Designing a minibinder against Competence protein J (ComJ)

The target was Competence protein J (ComJ) from Acidobacteriota, possibly a single domain of it.

Target sequence: MQEVQIKAPKHEFTLLCDDIRQEVGGKTSLMGLYDHHIVVPQVPFVLPKVCFYTRFSRMDGQFKFSFSIVSPGGERKDIIRDSDVQIPEGAKEGTFNVIASPFEVGGEGVYEVIVGLTKGADRFEYIYKFAISDGQRLQADYEKAMSAAQQGQ

Starting binder sequence: DDEYARTFRLRQDDDNYYLISKRIEQRDDDDGEEATEEYVAAKIPKSMVKDVSKGDTDVEIILKLLSLIENNPDLKFQPYDIDEVLN

A model of the two together, with the target as the first chain:
């Protein structure tokens, strides 16, 4: 009989923002939330900070946590390689604040986050995608579209 | 489709590593059980893997194999009868 794997933690969400702050009273503030899309002034660019707020349920016990970002060109950057995490009995949820600072934007396109959880001999990976766009290119595209629409009227 | 989860487990014999994987669908109104997914595996000859050290854990080996697969399109996950090879 094959070895029964443990149940995978459930990814609840990942939120993309400019900053994460811990408030008095154990509250968390997320500043500058993005809807899966960051516009930078131009590519290349260096973002001073980019933050991810990620939550999992169906977690208990000890895990190792990893967090990596894959650029559109395939380059992988490991933000967190191997962080020990203990989920208290009864909590069943883990929340992770991940800060990439600074974050070099070498290309526009789709970026992939790989969130890794390890428990014992099991590895779980969760993929979250976001996009980064060149603001100068977007502006140029918008101006071309507006000119074309005006000429076609 | 923009989000998914995968599991990984390592098996091996004298000549090969077997990286066994299962894609897990996690839906809002579902408990995310694996019942609808089949196992896949990548068979990797140990001769292709130069950076595994004595004392590496299974997960350390898994991560090295995943990196190797990413860089070698001939190493692919295939549908897999796990009972036939690993039991």
């Amino acid at each position: 009989m094959q070895e029964v794997q443990i149940k995978a933690p459930k990814h609840e969400f990942t939120l993309l923002c400019d900053d994460i702050r811990q408030e008095v009273g154990g509250k968390t503030s997320l500043m500058g939330l993005y809807d899966h899309h960051i516009v930078v002034p131009q590519v290349p660019f260096v973002l001073p900070k980019v933050c991810f707020y990620t939550r999992f349920s169906r977690m208990d016990g000890q895990f190792k946590f990893s967090f990596s970002i894959v650029s559109p060109g395939g380059e992988r950057k490991d933000i967190i390689r191997d962080s020990d995490v203990q989920i208290p009995e009864g909590a069943k949820e883990g929340t992770f604040n991940v800060i990439a600072s600074p974050f070099e934007v070498g290309g526009e396109g789709v970026y992939e986050v790989i969130v890794g959880l390890t428990k014992g001999a099991d590895r779980f990976e969760y993929i979250y995608k976001f996009a980064i766009s060149d603001g100068q290119r977007l502006q140029a595209d918008y101006e071309k579209a507006m000119s074309a629409a005006q000429q076609g009227q | 489709d923009d989000e998914y989860a995968r599991t990984f487990r390592l098996r091996q014999d004298d000549d090969n590593y077997y990286l066994i994987s299962k894609r897990i669908e996690q839906r809002d109104d579902d408990d995310g059980e694996e019942a609808t997914e089949e196992y896949v595996a990548a068979k990797i000859p140990k001769s292709m893997v130069k950076d595994v050290s004595k004392g590496d854990t299974d997960v350390e080996i898994i991560l090295k194999l995943l990196s190797l697969i990413e860089n070698n399109p001939d190493l692919k996950f295939q549908p897999y009868d796990i009972d036939e090879v690993l039991n």

All structures and binding outcomes described here were predicted by computer, not measured.

Variant 1. F8->Q and I82->P were made together in the starting binder, the first reference. F8, in the binder's first strand, shared a backbone hydrogen bond with target R123 and lay against target R123 and E125; I82, in the second helix, had no stable contact with ComJ. The pair was computed to be unfavorable. No reliable binding arrangement emerged, which could reflect lost aromatic packing, a helix disturbed by proline, or both.

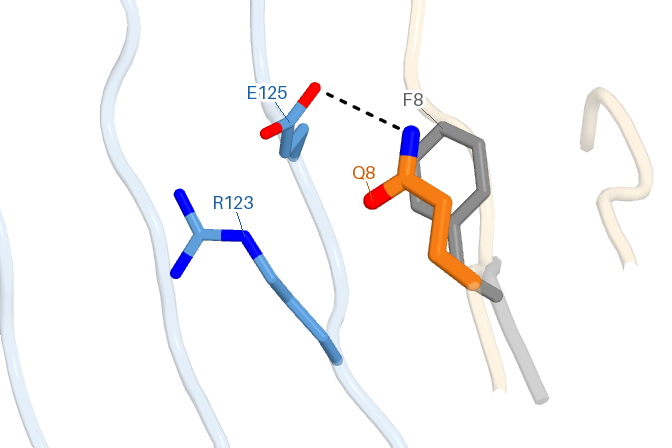
F8->Q beside target R123 and E125, with the old side chain in gray, the new one in orange and target residues in blue. These views use one predicted model apiece and draw its polar contacts as dashes; the text goes by what most predictions agree on, which may be fewer bonds.

Variant 2. L10->Y enlarged a first-strand binder residue that made no consistent target contact. It underperformed the reference in silico. The binder could not be placed with confidence, and the contacts offered no explanation.

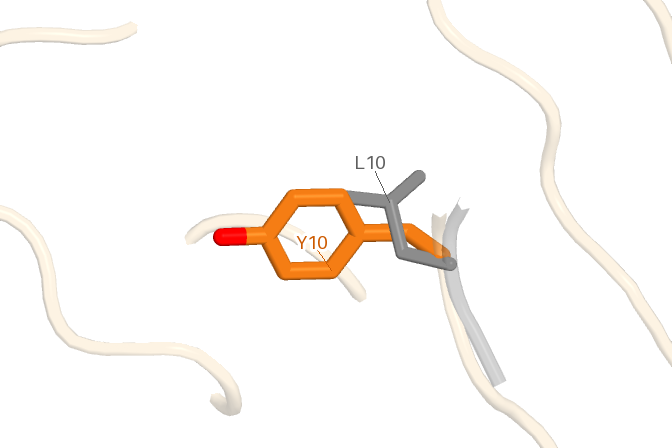
L10->Y, with no target residue near enough to draw.

Variant 3. D51->N removed a charge from a binder loop position with no lasting target contact. The computed result was essentially unchanged, and the substitution was not kept. N51 was equally uninvolved, and the loss of packing between binder R9 and target Q5 apparently mattered little.

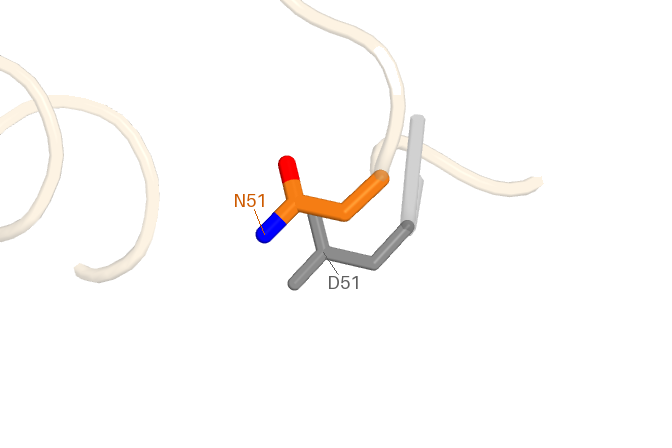
D51->N, with no target residue within drawing range.

Variant 4. R6->K and F8->M altered the binder's first strand, where R6 held target E125 by a backbone hydrogen bond and a salt bridge, and F8 rested on target R123 and E125. This combination was computed to be unfavorable. It gave no dependable complex, suggesting that keeping charge and hydrophobicity was not enough, and that shape mattered at one or both positions.

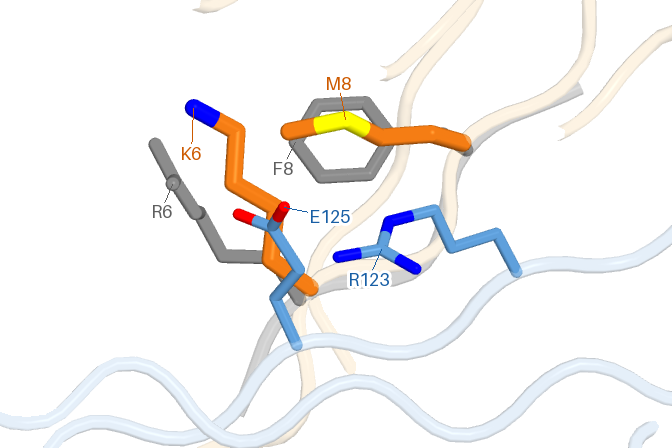
R6->K and F8->M with target R123 and E125.

Variant 5. A5->K and L63->Q replaced two nonpolar binder residues: A5 sat against target Y126, and L63, in the first helix, against target R123. In silico, the variant underperformed. Its position on ComJ was uncertain; lysine may have crowded the alanine's site, or glutamine may have packed less well than leucine.

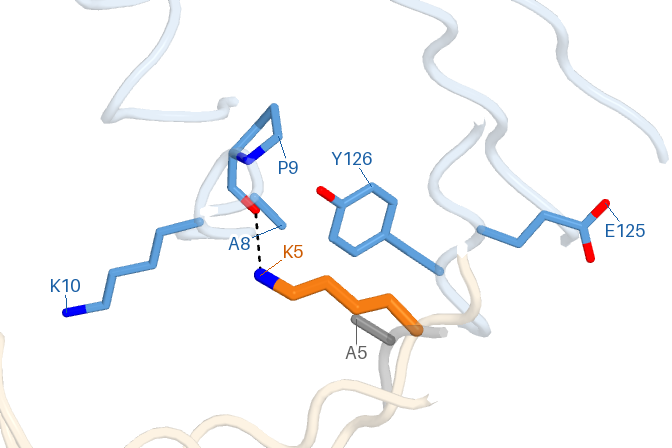
A5->K among target A8, P9, K10, E125 and Y126.

Variant 6. F8->H alone exchanged the binder ring covering target R123 and E125 for a smaller, more polar one. The substitution was computed to be unfavorable. No convincing complex formed in the model, perhaps because the hydrocarbon stems of those charged residues were better matched by a wholly nonpolar ring.

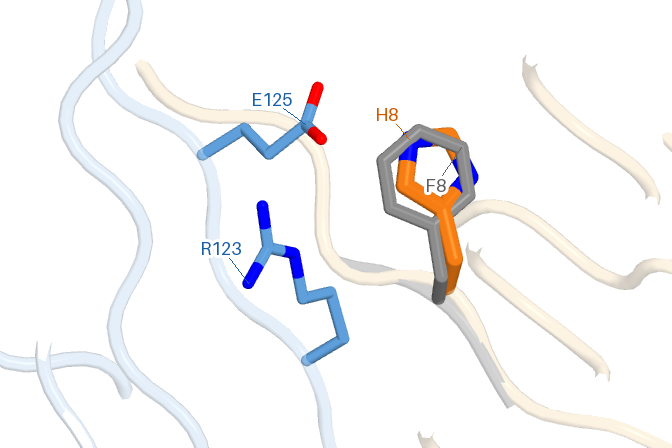
F8->H with target R123 and E125, the variant overlaid on the earlier design's pose.

Variant 7. S21->L changed a residue in the binder's second strand with no regular target partner, while E33->D shortened a loop residue that grazed target K7. Together they underperformed in silico. The binding mode was left unresolved, which such sparse contacts did not explain.

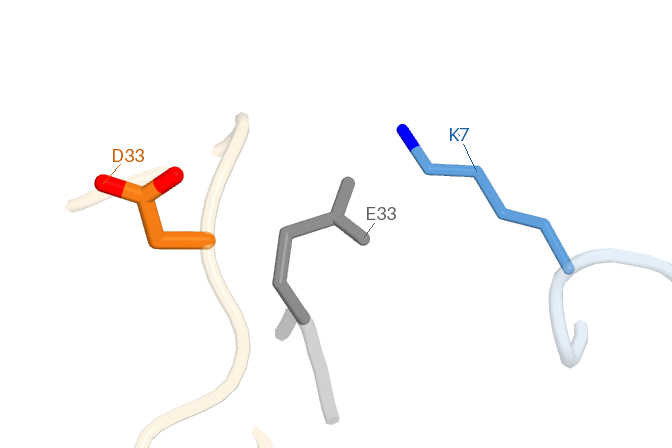
E33->D near target K7, the variant overlaid on the earlier design's pose.

Variant 8. E3->R reversed the charge of a binder loop residue that only brushed target H11, I127 and Y128. It outperformed the reference in silico and was carried forward. R3 lay against target H11 and hydrogen-bonded to its backbone. That attachment probably outweighed the loss of binder Y4's packing and backbone hydrogen bond with target I127.

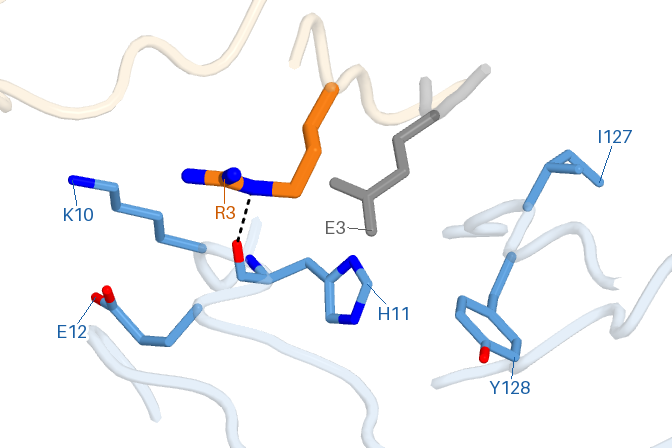
E3->R with target K10, H11, E12, I127 and Y128.

Variant 9. L10->Y was now made in the R3 reference, where binder L10 still lacked a stable target contact. It was computed to be strongly unfavorable. Again no trustworthy placement emerged. Tyrosine may have disturbed the binder's own packing, though the contacts could not establish this.

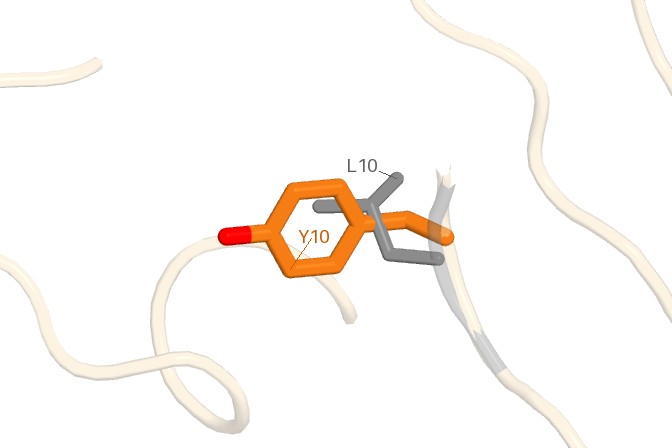
L10->Y, with no target residue close enough to show.

Variant 10. Q26->F was paired with L66->R. In a binder loop, Q26 hydrogen-bonded to the backbone of target P9 and H11 and leaned on target K10; L66, in the first helix, just reached target E125. The variant underperformed in silico. F26 lay against target A8, P9, K10 and R58, while R66 formed a salt bridge with target E125 but approached the like-charged target R123. Binder R6 lost its own bridge to E125, R3 its hydrogen bond to H11, and F8 its packing on R123, so the new contacts seemed to cost more than they added.

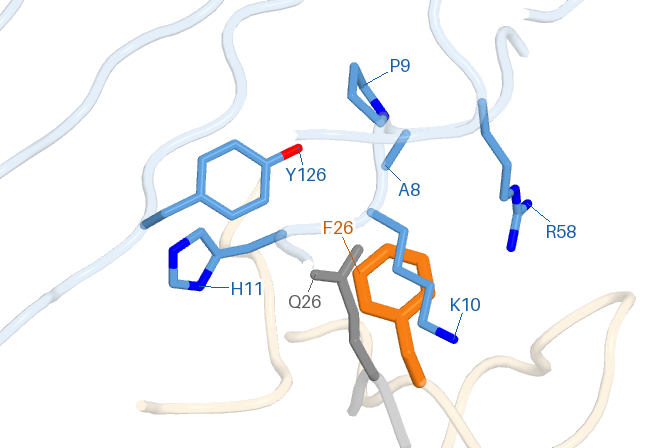
Q26->F with target A8, P9, K10, H11, R58 and Y126.

Variant 11. D30->F replaced a binder loop aspartate that formed a salt bridge with target R58. The change was computed to be favorable and joined R3 in the reference. F30 only skimmed target K10, while binder V59 gained packing against target R123. The benefit may therefore have come indirectly, through the way the binder was seated.

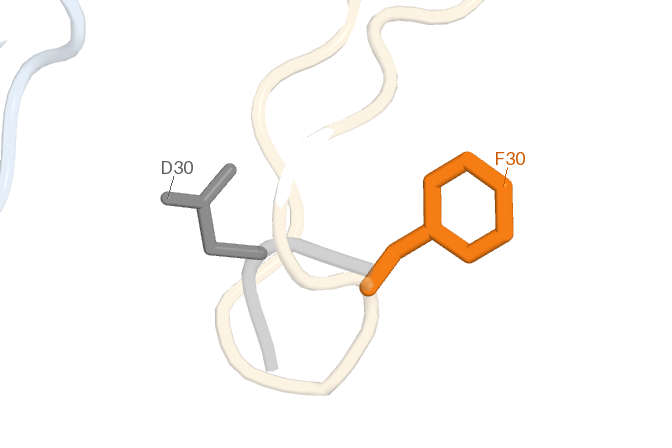
D30->F, the old binder overlaid on the new pose, with no target residue near enough to draw.

Variant 12. F8->Y added a hydroxyl to the binder ring lying across target R123 and E125. It underperformed by a wide margin in silico. Y8 kept that packing and the backbone hydrogen bond, but binder V59 lost contact with target A121 and R123. As with histidine, a more polar ring seemed poorly suited here, and the hydroxyl may have nudged the first helix.

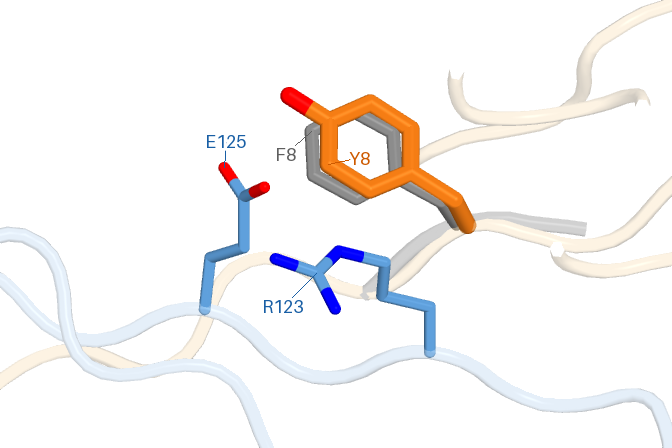
F8->Y with target R123 and E125.

Variant 13. Y4->F and A5->N changed neighboring binder residues that rested on target I127 and Y126, respectively. The result was computed to be highly unfavorable. The binder adopted a different pose, with F4 against target K10, and N5 touching target I6 and hydrogen-bonding to target Q5 and R58. Either substitution might have unsettled the original strand pairing.

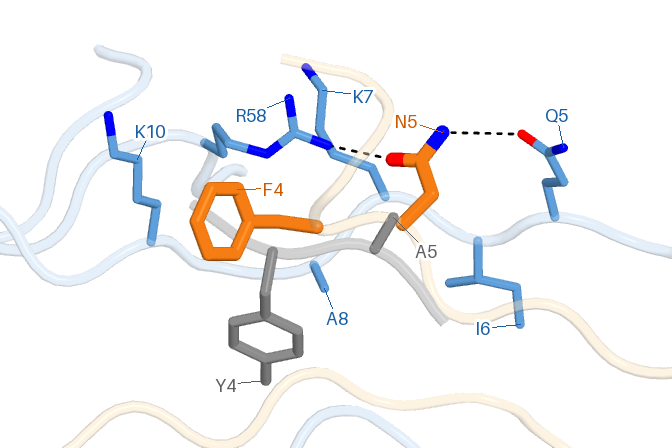
Y4->F and A5->N with target Q5, I6, K7, A8, K10 and R58, the old binder overlaid on the new pose.

Variant 14. T7->D put a negative charge where the binder's first strand met target F124. In silico, it underperformed severely. No well-defined complex was predicted, plausibly because a carboxylate would have to shed water to sit against that nonpolar ring.

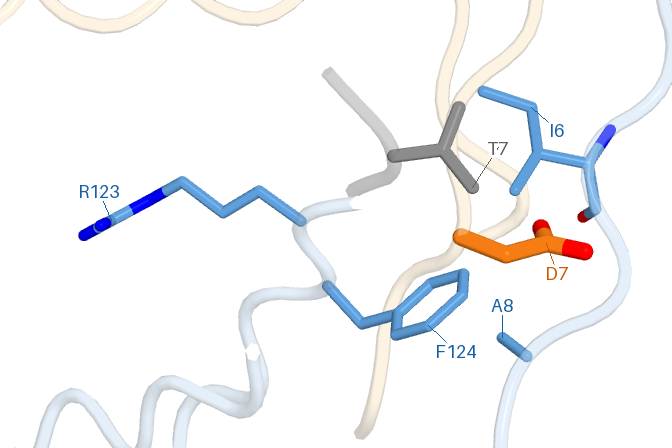
T7->D with target I6, A8, R123 and F124.

Variant 15. R3->E restored the binder's original glutamate, and T7->W accompanied it. R3 had touched target H11 and hydrogen-bonded to the backbone of target H11 and E12; T7 had rested on target F124. This variant outperformed the reference in silico and replaced it, with F30 retained. Binder E3 touched and hydrogen-bonded to target H11, while W7 spread across target I6, D122 and F124 and hydrogen-bonded to D122. Binder I24 gained packing on target I6 and A8, and binder D28 a salt bridge with target K10, although binder Q26 lost its bond to target P9. Tryptophan's broad ring and hydrogen-bond donor plausibly suited this patch, but neither substitution was tested alone in this reference.

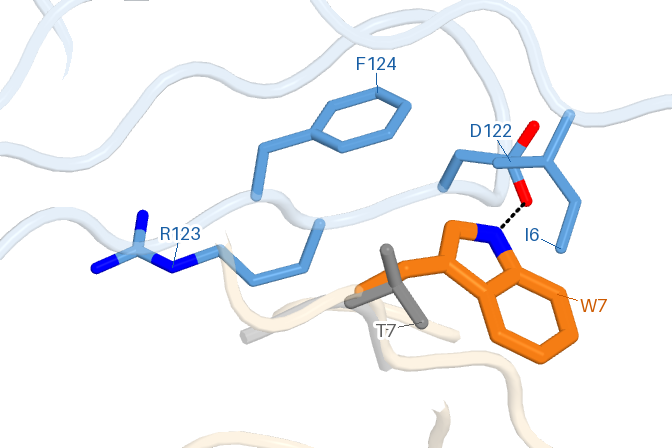
T7->W with target I6, D122, R123 and F124.

Variant 16. L10->Y and E33->N altered binder positions that had no persistent target contact in the new reference. The pair was computed to be unfavorable. Y10 found no partner, and N33 only grazed target Q5, I6 and K7. Binder D58 gained contact with target A121, but binder F8 and V59 came away from target R123, and V59 from A121 too. Its earlier showings made tyrosine the likelier cause.

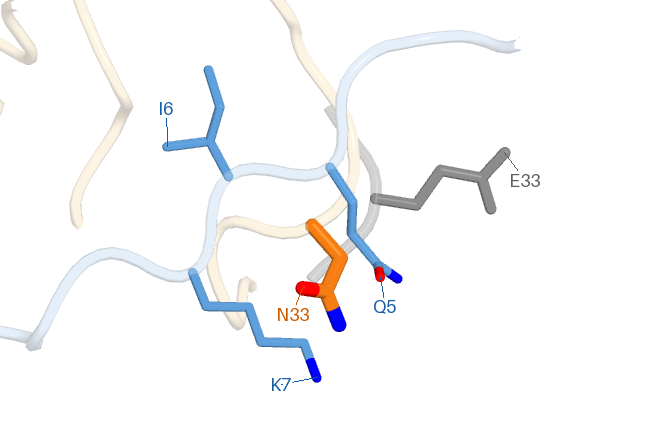
E33->N near target Q5, I6 and K7.

Variant 17. A5->T and L66->I introduced side chains that branch close to the backbone, where binder A5 met target Y126 and binder L66 lightly touched target E125. The variant greatly underperformed in silico. T5 still met Y126, and I66 brushed target R123 and E125. Binder Y4 regained its backbone bond and packing with target I127, and binder I24 shifted from target I6 to F124, but binder V59 and D83 lost target A121 and M1, respectively. Extra bulk at position 5 may have tilted the binder, though I66 could also have contributed.

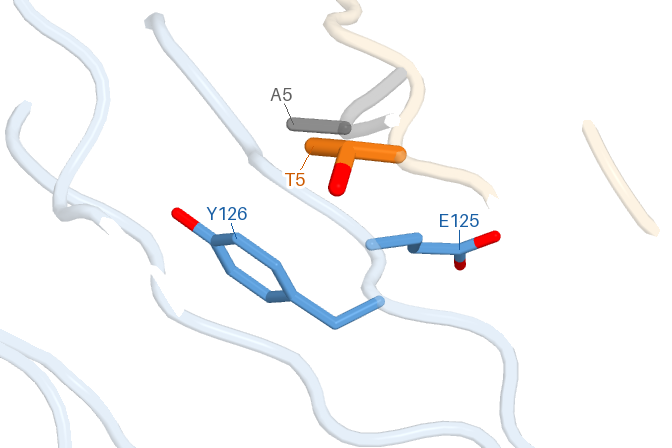
A5->T with target E125 and Y126.

Variant 18. D14->G and Y80->E changed two binder loop residues, neither in steady contact with ComJ. They were computed to be unfavorable. The new residues also stayed uninvolved. Binder R9 gained packing on target A121 and binder R27 a backbone hydrogen bond to target R58, while binder V59 and D83 again lost target A121 and M1. Altered loop flexibility or charge may have acted from a distance.

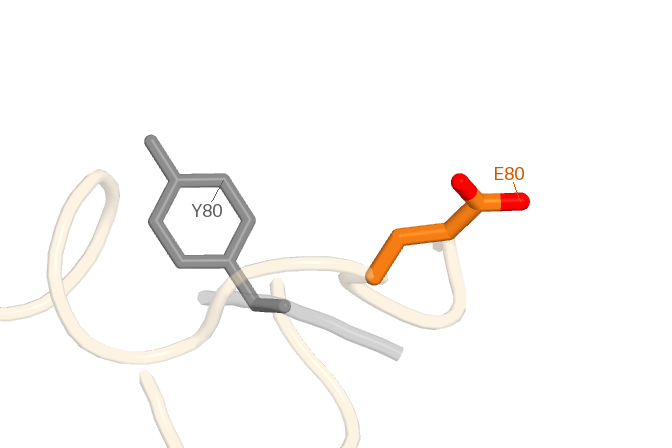
Y80->E, the old binder overlaid on the new pose, with no target residue within drawing range.

Variant 19. K22->F and V59->K were combined. K22, in the binder's second strand, formed a salt bridge with target E3, and V59, in the first helix, nestled against target T118, A121 and R123. The combination underperformed markedly in silico. No reliable placement remained; removing the salt bridge, bringing a positive charge beside target R123, or both could have been responsible.

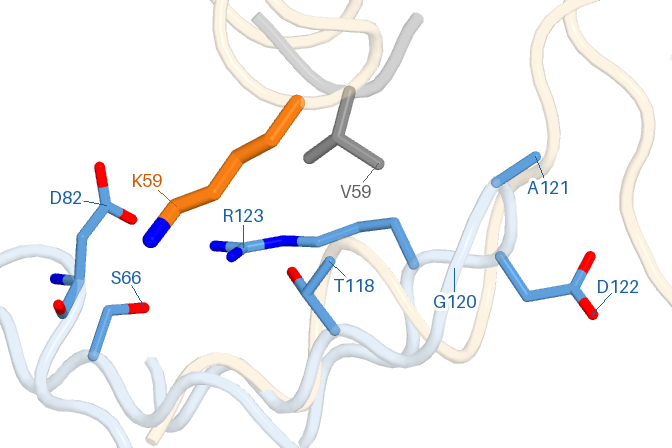
V59->K with target residues including T118, A121 and R123, the variant overlaid on the earlier design's pose.

The best design overall was variant 15, which far outperformed the starting binder in silico. Because position 3 had returned to glutamate, it differed from the start only by T7->W and D30->F. Its interface was confidently predicted.

Final binder sequence: DDEYARWFRLRQDDDNYYLISKRIEQRDDFDGEEATEEYVAAKIPKSMVKDVSKGDTDVEIILKLLSLIENNPDLKFQPYDIDEVLN

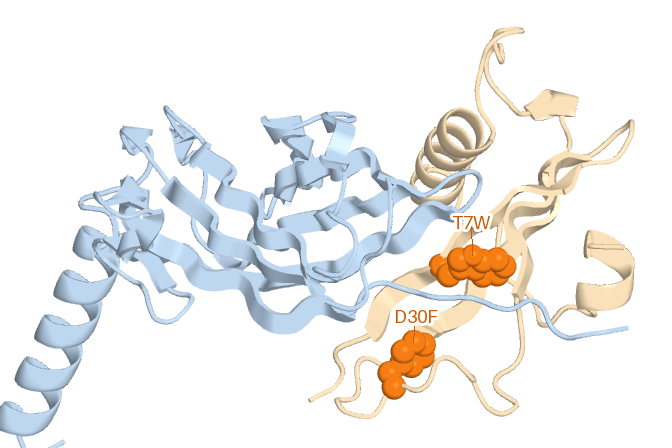
The whole final complex, with the target in pale blue, the binder in pale orange and side chains that differ from the start as orange spheres.

The predictions favored a binder whose first strand paired with the target's backbone at R123 and E125. Along that binder strand, they pointed to a small A5 against target Y126, an arginine at 6 bridging to target E125, a large aromatic W7 over target I6, D122 and F124, and a nonpolar F8 across target R123 and E125. The case for F8 was the most direct; the preferences for A5, R6 and W7 rested on paired substitutions.

Around this strand, the favored design placed aliphatic V59, I62 and L63 against target R123, I24 against target I6 and A8, and I82 against target V4. Complementary charges joined binder R9, K22 and D28 to target D122, E3 and K10, respectively. Polar binder residues E3 and Q26 hydrogen-bonded to target H11, and aromatic binder F30 ended up against target R58. Several of these positions were never varied, so their importance was inferred from the model alone.

The predictions argued against polar rings at binder position 8, aspartate at 7 and tyrosine at 10, even though position 10 had no steady target contact. With less certainty, since these changes came in pairs, they also disfavored enlarging A5, giving up the polar contacts of K22 or Q26, and putting charged or polar side chains on the binder helix where it faced target R123.